# Designing a minibinder for an Hsp90 ATPase activator homologue

The target is Activator of Hsp90 ATPase homologue 1/2-like C-terminal domain-containing protein, from Mycobacteriaceae.

Target sequence: MSSDRIEKTVLLNAPLDRVWRAISDSDQFGQWFGMRFDGPFVAGATVTGTLTPTTVDEAVAAEQEPYAGVSDTWEIVAVEAPRRLAFRWHPAGLEEGSELTTLVEFTLTETPDGVLLRVVESGFDALPADRRRSAFDDHSEGWGKQVQLVSRYLTSGRLP

Starting minibinder, our first reference: MDELLEKLERMDPNNPEFRVPRKDITISQFMALVRRLRKRFPGNTPIIFVDDKTDEYIFKVIR

Structure prediction before any mutation:
């Protein structure tokens, strides 16, 4: 099986517009994700994110703390309200200065029981062969935690 | 589909995890399983992973 694609889905108990703001507003995204961005998510723009531990889970925040202050530049590919956010970023574990990216896509589907958030990261097959599995495994584990963080953020009552 | 719902009903409530090969279900069946998981474990959040080694959906809940 190719390791080109990670997929996680979570059913969120919040209205579509609230979920959309949590992922599309870079300040809100950063609160649960654990990053501070220097600008809004706008299609075609580049933003710089600096790791700043998540505010929604103490254990995950502690795991993020050793990396606080590390930055990455994201290329925002799409902001298609209220259903799709896409961006490119740099996989962990590659050589410093690497320009290789993977694509992350968030899609929202409204259902009678809540909003399905689907997160797909793809493009790992373009990475150097000796880095593919480790980058895939690290990101897959990370996304498993991250979809839980956004769920907690939405239930905390911290929306503007 | 009845067989999949029966397997879901037999999930261990203390370790609620259910696997199904992706090739074995449609999108419509995927949604039916998500809805049933929510009904069986009210107050929990359904979460679904894809296992890249086995090409299976892993249906779980979190608090």
């Amino acid at each position: 099986m190719s390791s080109d694609r990670i997929e996680k889905t979570v059913l969120l108990n919040a209205p579509l517009d609230r979920v959309w703001r949590a992922i599309s507003d870079s300040d809100q995204f950063g609160q649960w994700f654990g990053m501070r961005f220097d600008g809004p998510f706008v299609a075609g723009a580049t933003v710089t994110g600096t790791l700043t531990p998540t505010t929604v889970d103490e254990a995950v925040a502690a795991e993020q703390e050793p990396y606080a202050g590390v930055s990455d530049t994201w290329e925002i590919v799409a902001v298609e309200a209220p259903r799709r956010l896409a961006f490119r970023w740099h996989p962990a574990g590659l050589e410093e200065g690497s320009e290789l990216t993977t694509l992350v896509e968030f899609t929202l589907t409204e259902t009678p029981d809540g909003v399905l958030l689907r997160v797909v990261e793809s493009g790992f097959d373009a990475l150097p062969a000796d880095r593919r599995r480790s980058a895939f495994d690290d990101h897959s584990e990370g996304w498993g935690k991250q979809v839980q963080l956004v769920s907690r953020y939405l239930t905390s009552g911290r929306l503007p | 589909m009845d067989e999949l719902l029966e397997k879901l009903e037999r999930m261990d409530p203390n370790n609620p995890e259910f696997r199904v090969p992706r090739k074995d279900i449609t999108i419509s069946q995927f949604m039916a399983l998500v809805r049933r998981l929510r009904k069986r474990f009210p107050g929990n959040t359904p979460i679904i992973f894809v296992d890249d080694k086995t090409d299976e959906y892993i249906f779980k809940v979190i608090r």

None of these binders has been made or tested; all structures and binding effects are predictions.

## The second helix and its neighboring strand

The first candidate carries F30M, R38Q and D55K, and predicted affinity falls sharply. The model cannot place it reliably on the target. Of the three original residues, only Arg38, in the binder's second helix, makes steady contact: it rests against target Leu11 and Asp113 and hydrogen-bonds to the Asp113 backbone. Its loss is a plausible cause, though the other edits could affect the fold.

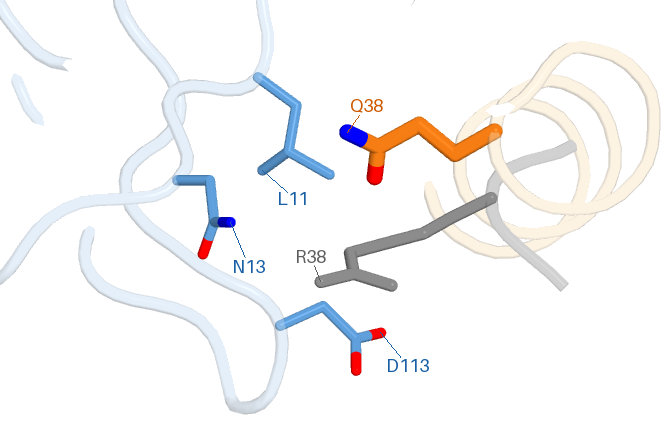
R38Q is shown with the old side chain gray, the new one orange, and target Leu11, Asn13 and Asp113 blue. Here and below, any dashes link polar atoms that lie close in one sampled model; the text goes by what most predictions agree on, which may be fewer bonds.

With R35L, R38Y, I47R and I48F, the design is far less likely to bind, by the model. Again no convincing complex forms. Both arginines beside the target's acidic Asp113 are gone, while charge and bulk replace the second-strand isoleucines that cover target Val10 and Thr9. Either region could be responsible.

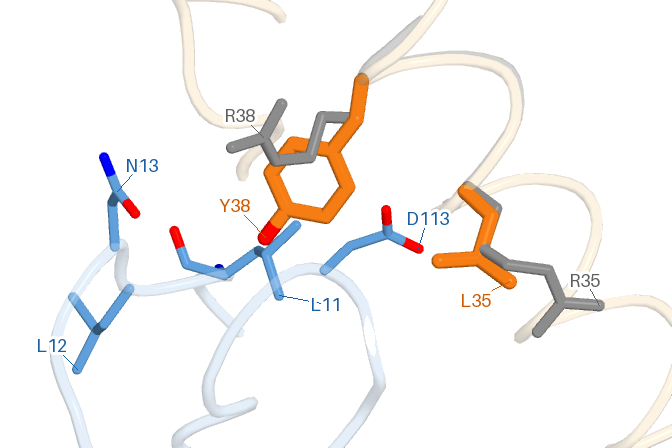
R38Y and R35L are overlaid on the reference pose near target Leu11 and Asp113.

The combination R35K, R38V and D52Y is predicted to diminish binding. Binder Lys35 forms a salt bridge with target Asp113, but the short Val38 loses touch. Loop residue Tyr52 trades target Arg133 and Phe136 for hydrogen bonds to Arg5 and Glu7. Binder Pro46 also loses its backbone bond to target Leu11, so weaker strand pairing may outweigh the gains.

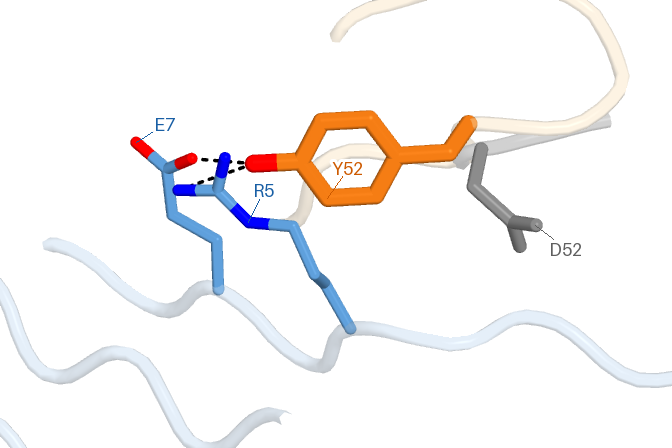
D52Y appears beside target Arg5 and Glu7, with the old binder overlaid on the new pose.

Next come I27F, R35H and P46I, and predicted affinity rises sharply. In the helix, Phe27 reaches target Leu116, where Ile27 has no steady partner, and His35 adds a hydrogen bond to the existing packing against target Asp113. Binder Ile46 keeps proline's contacts with target Leu11 and probably suits a strand better. No single edit can be credited, and all three pass into the new reference.

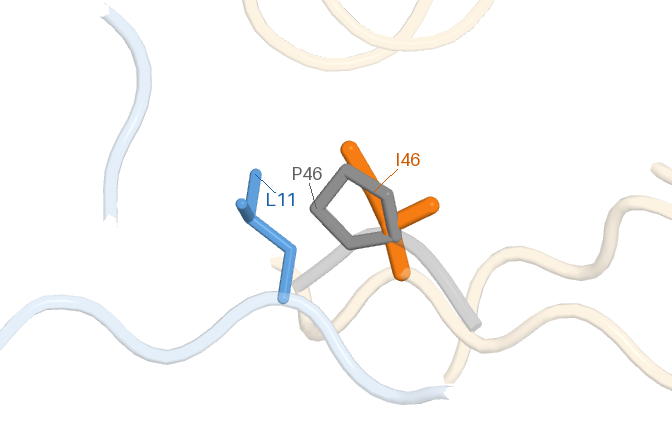
P46I is shown against target Leu11.

## The paired strands and adjoining loop

A candidate with F27T, F30Y and I48L is predicted to bind much more weakly. The small Thr27 no longer reaches target Leu116, and Tyr30 only brushes target Thr9. Binder Leu48 retains isoleucine's backbone bond and packing with Thr9, but its neighbor Phe49 leaves target Gly144. Looser nonpolar packing is a reasonable explanation.

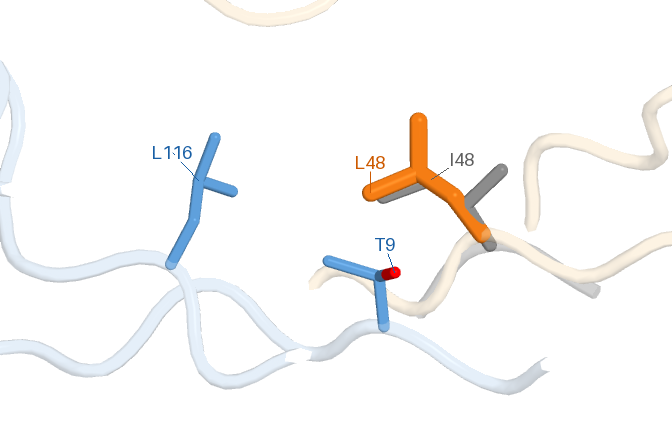
I48L is shown with target Thr9 and Leu116.

After F49Q and I62Q, predicted affinity falls steeply. In the reference, Phe49 lies against target Lys8 and Gly144, and Ile62, on the third strand, meets target Gln148. With both made polar, the binder docks differently, with Gln49 at target Ala43 and Gln62 unengaged. Glycine leaves room for a flat ring, which may help fix the reference's position.

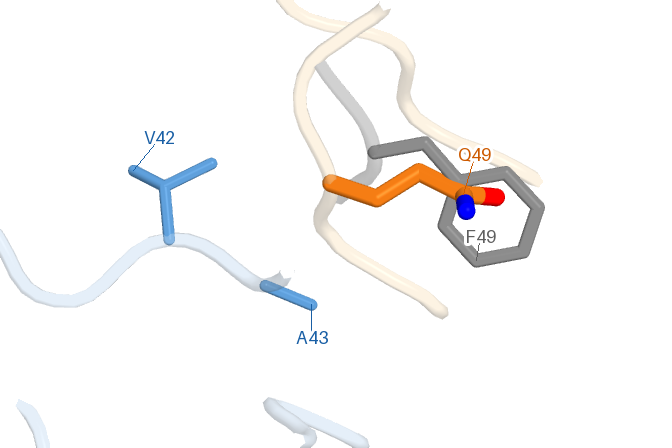
F49Q appears near target Val42 and Ala43, with the old binder overlaid on the new pose.

Together, M31L and I46H are predicted to diminish binding greatly. Helix residue Met31 fits against target Thr111 and Leu116, which leucine only grazes. Binder His46 keeps the backbone bond to target Leu11 but loses the packing, and Phe49 again leaves target Gly144. Strand pairing seems to need support from well-fitted side chains.

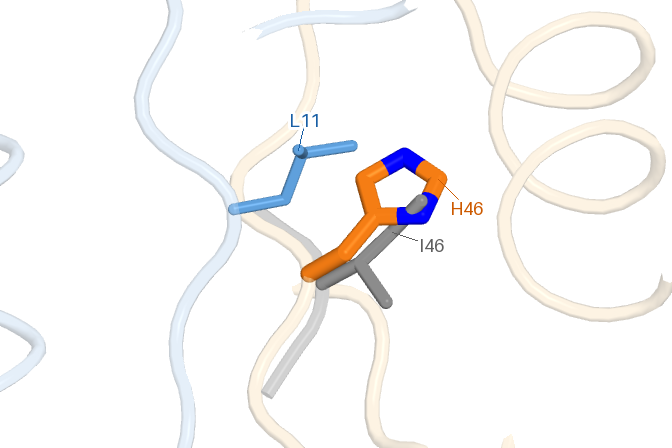
I46H is shown beside target Leu11.

The edits R22Y, I46M, I47H and D52L make the design much less likely to bind, by the model. They replace the isoleucines on target Leu11 and Val10, and remove Asp52's hydrogen bond to target Ser3 and salt bridge to Arg133. Methionine and histidine favor strands less than isoleucine does, but without a dependable structure the cause stays open.

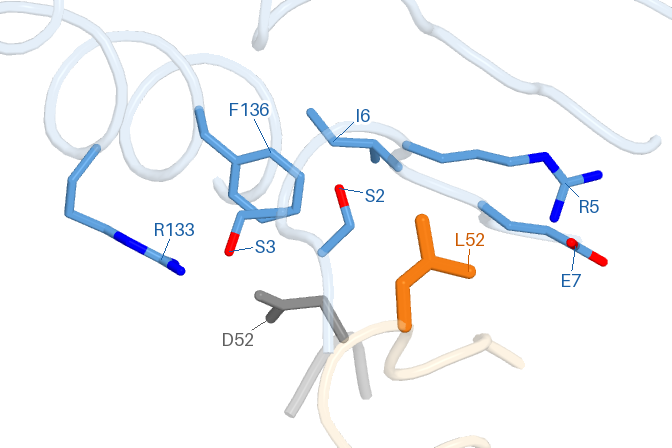
D52L is overlaid on the reference pose near target Ser3, Arg133 and Phe136.

With I48D, D52Y and T54F, predicted affinity falls a long way, and no clear binding mode emerges. Binder Ile48 normally covers target Thr9, and an aspartate there would probably have to shed water without a compensating charge. Two new rings may also crowd the binder's loop.

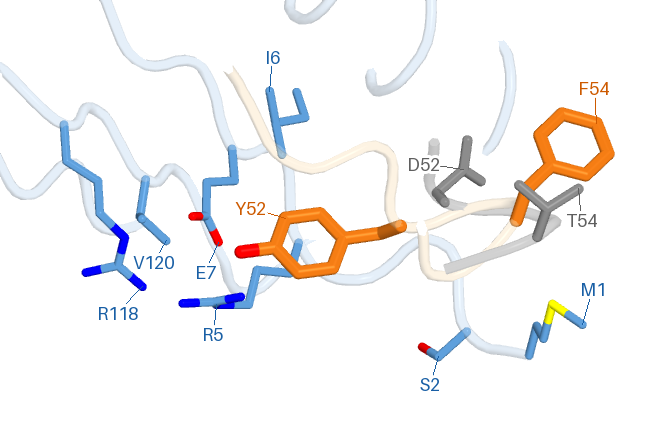
D52Y and T54F are overlaid on the reference pose near target Arg5, Glu7 and Arg118.

The candidate bearing I48Q, K53E and I62M is predicted to bind far more weakly. Binder Gln48 adds a hydrogen bond to target Thr9, Glu53 removes a positive charge near target Arg133, and Met62 still meets target Gln148. In the helix, however, Met31 shifts from target Leu116 to Leu11, and His35 releases target Asp113. Local gains apparently fail to pay for a disturbed helix.

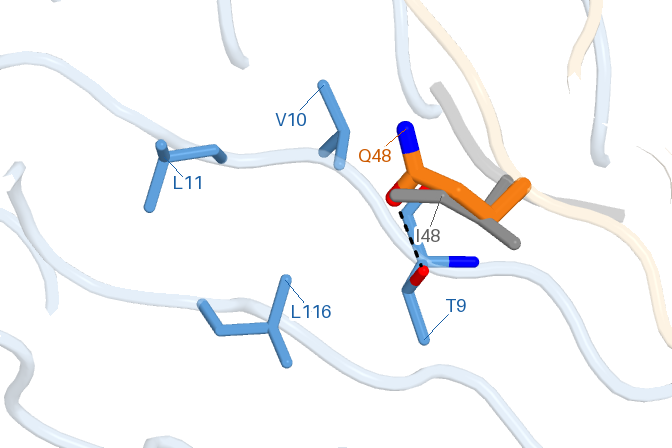
I48Q is shown among target Thr9, Val10, Leu11 and Leu116.

Combining M31I, D52P and D55R is predicted to diminish binding severely, leaving no trustworthy complex. Proline removes Asp52's polar contacts with target Ser3 and Arg133, restricts the loop and lacks a backbone NH to donate. Binder Arg55 adds positive charge close by. Either might contribute, though neither is tried alone.

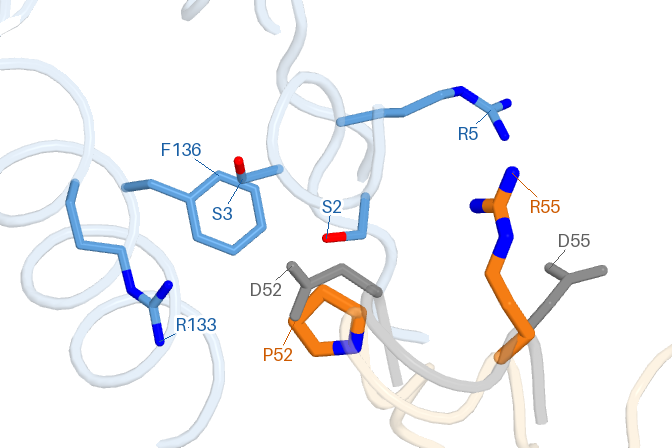
D52P and D55R are shown with target Ser3, Arg5, Arg133 and Phe136.

Given H35Y, I47Q and I48D, the design is far less likely to bind, by the model, and finds no settled position. The histidine that bonds to target Asp113 is gone, as are the isoleucines over target Val10 and Thr9. This again suggests that the middle of the binder's strand should stay nonpolar.

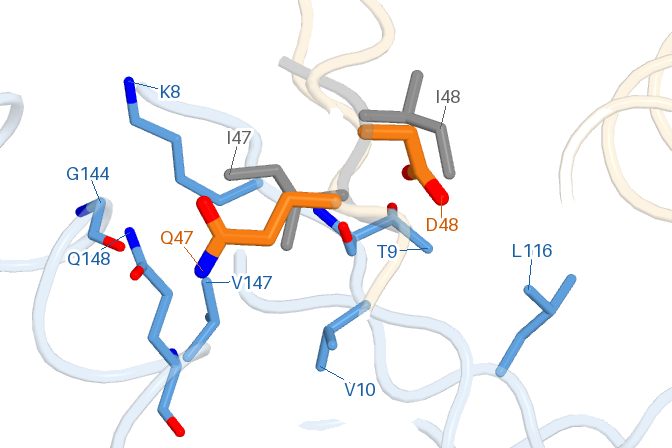
I48D and I47Q are overlaid on the reference pose near target Thr9, Val10 and Leu116.

## The flanks of the paired strands

Under R38A and D52T, predicted affinity falls. Binder Ala38 still touches target Asp113 but cannot form the salt bridge that arginine makes in the reference. Thr52 gives up aspartate's bonds to target Ser3 and Arg133 for glancing contacts, and binder Phe27 leaves target Leu116. Both ends of the interface seem to lose support without replacement.

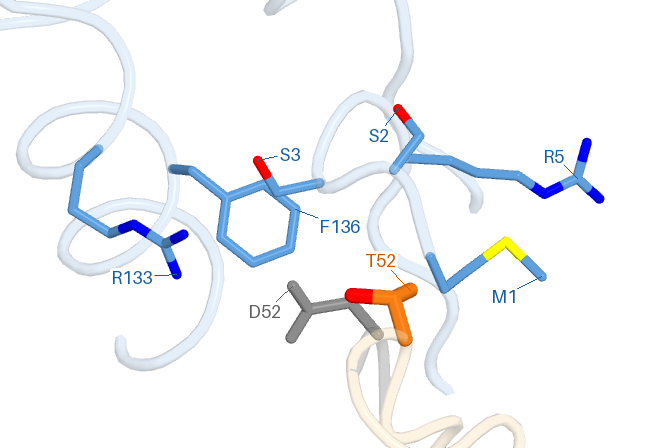
D52T is shown near target Ser3, Arg5, Arg133 and Phe136.

A candidate with H35Y, I47R, F49Y and K53E is predicted to bind more weakly. It docks differently: Tyr35 has no steady partner, Arg47 skims target Val79 and Glu80, and Tyr49 settles on target Ala43. A charge in place of Ile47 probably suits the original partner, target Val10, poorly.

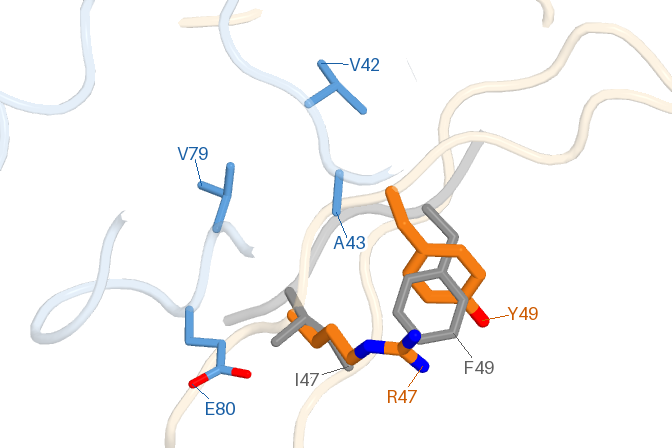
I47R and F49Y appear near target Ala43, Val79 and Glu80, with the old binder overlaid on the new pose.

The pair M31I and T45M is predicted to boost binding. On the second strand, Thr45's hydrogen bond to target Ser151 gives way to methionine packing across target Val10, Gln148 and Ser151. That reach may offset several losses: binder Ile31 keeps only target Thr111, Phe27 leaves target Leu116, and Ile62 leaves target Gln148. This candidate becomes the reference.

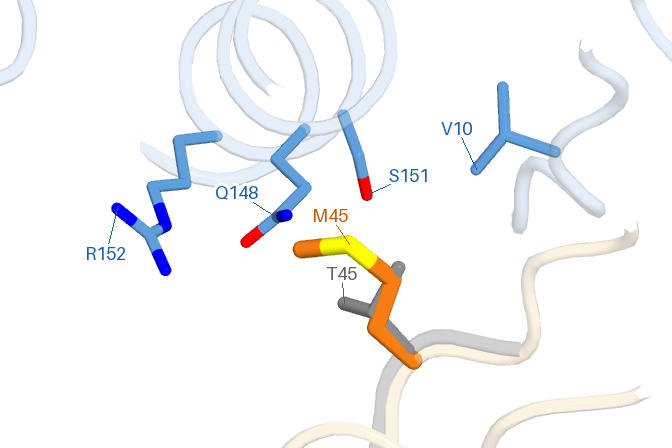
T45M is shown with target Val10, Gln148, Ser151 and Arg152.

With R22E, I47V, V50F and D52A, predicted affinity rises. Loop residue Arg22 pairs with target Glu7 but sits near the like-charged Arg5, whereas Glu22 forms a salt bridge with Arg5. Binder Phe50 adds packing on that arginine while keeping the Glu7 contacts, and Val47 still covers target Val10. Ala52 gives up target Arg133 and Phe136 but makes backbone bonds with target Ser2 and Ser3, and binder Lys53 also bonds to Ser2. The Asp52 salt bridge thus appears replaceable. All four edits enter the reference, their separate shares unknown.

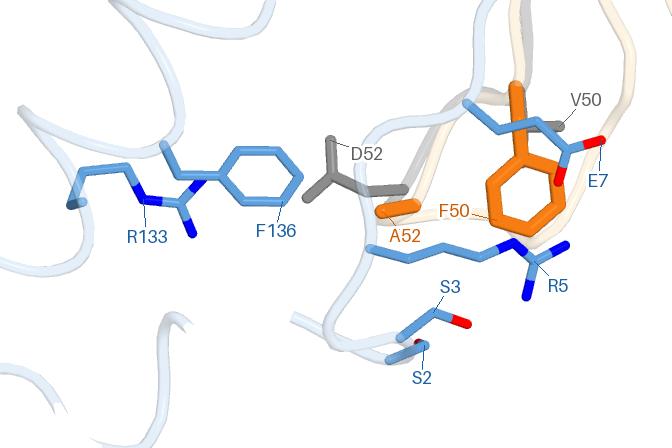
D52A and V50F are shown with target Ser2, Ser3, Arg5 and Glu7.

The set I48L, F50N and K53N is predicted to diminish binding greatly. Backbone pairing with target Thr9 and Glu7 survives, but target Arg5 loses both the ring of binder Phe50 and the salt bridge from binder Glu22. Asn53 also lacks the bond to target Ser2. The ring may help hold Arg5 in place, though Leu48 could contribute to the drop too.

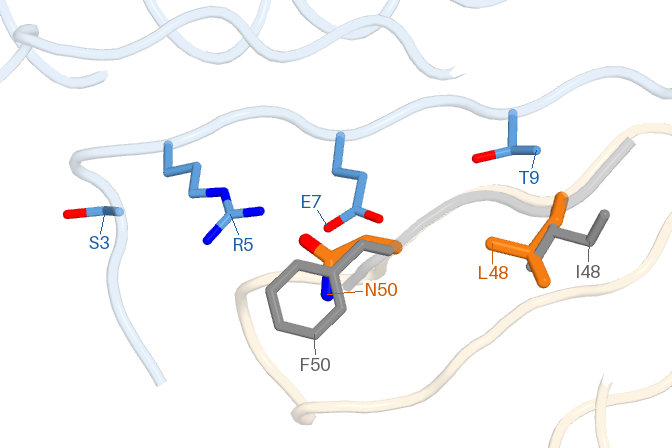
F50N and I48L are shown with target Ser3, Arg5, Glu7 and Thr9.

## The whole interface

The best design carries R22E, I27F, M31I, R35H, T45M, P46I, I47V, V50F and D52A. It is predicted to bind far more tightly than the start, with a confidently modelled interface.

Final sequence: MDELLEKLERMDPNNPEFRVPEKDITFSQFIALVHRLRKRFPGNMIVIFFDAKTDEYIFKVIR

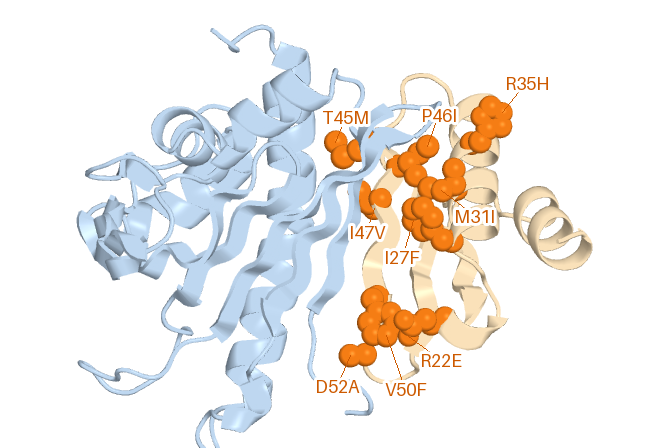
The final complex shows the target in pale blue and the binder in pale orange, with side chains changed from the start as orange spheres.

The predictions favor a binder strand whose positions 46, 48 and 50 pair with the backbone of target Leu11, Thr9 and Glu7. Its side chains are best kept nonpolar: methionine at 45, beta-branched residues at 46 to 48, and phenylalanine at 49 and 50. In the binder's helix, they favor hydrophobic residues at 27, 31 and 34 against target Thr109, Thr111 and Leu11, with His35 and Arg38 at target Asp113. At the other end, they favor an acid at 22 facing target Arg5, and alanine at 52 with its backbone bonded to target Ser2 and Ser3.

The predictions disfavor polar or charged side chains at binder positions 46 to 50, replacing Arg38 or Ile48, and proline or bulky residues at 52. Because every candidate combines edits, each of these preferences is an inference.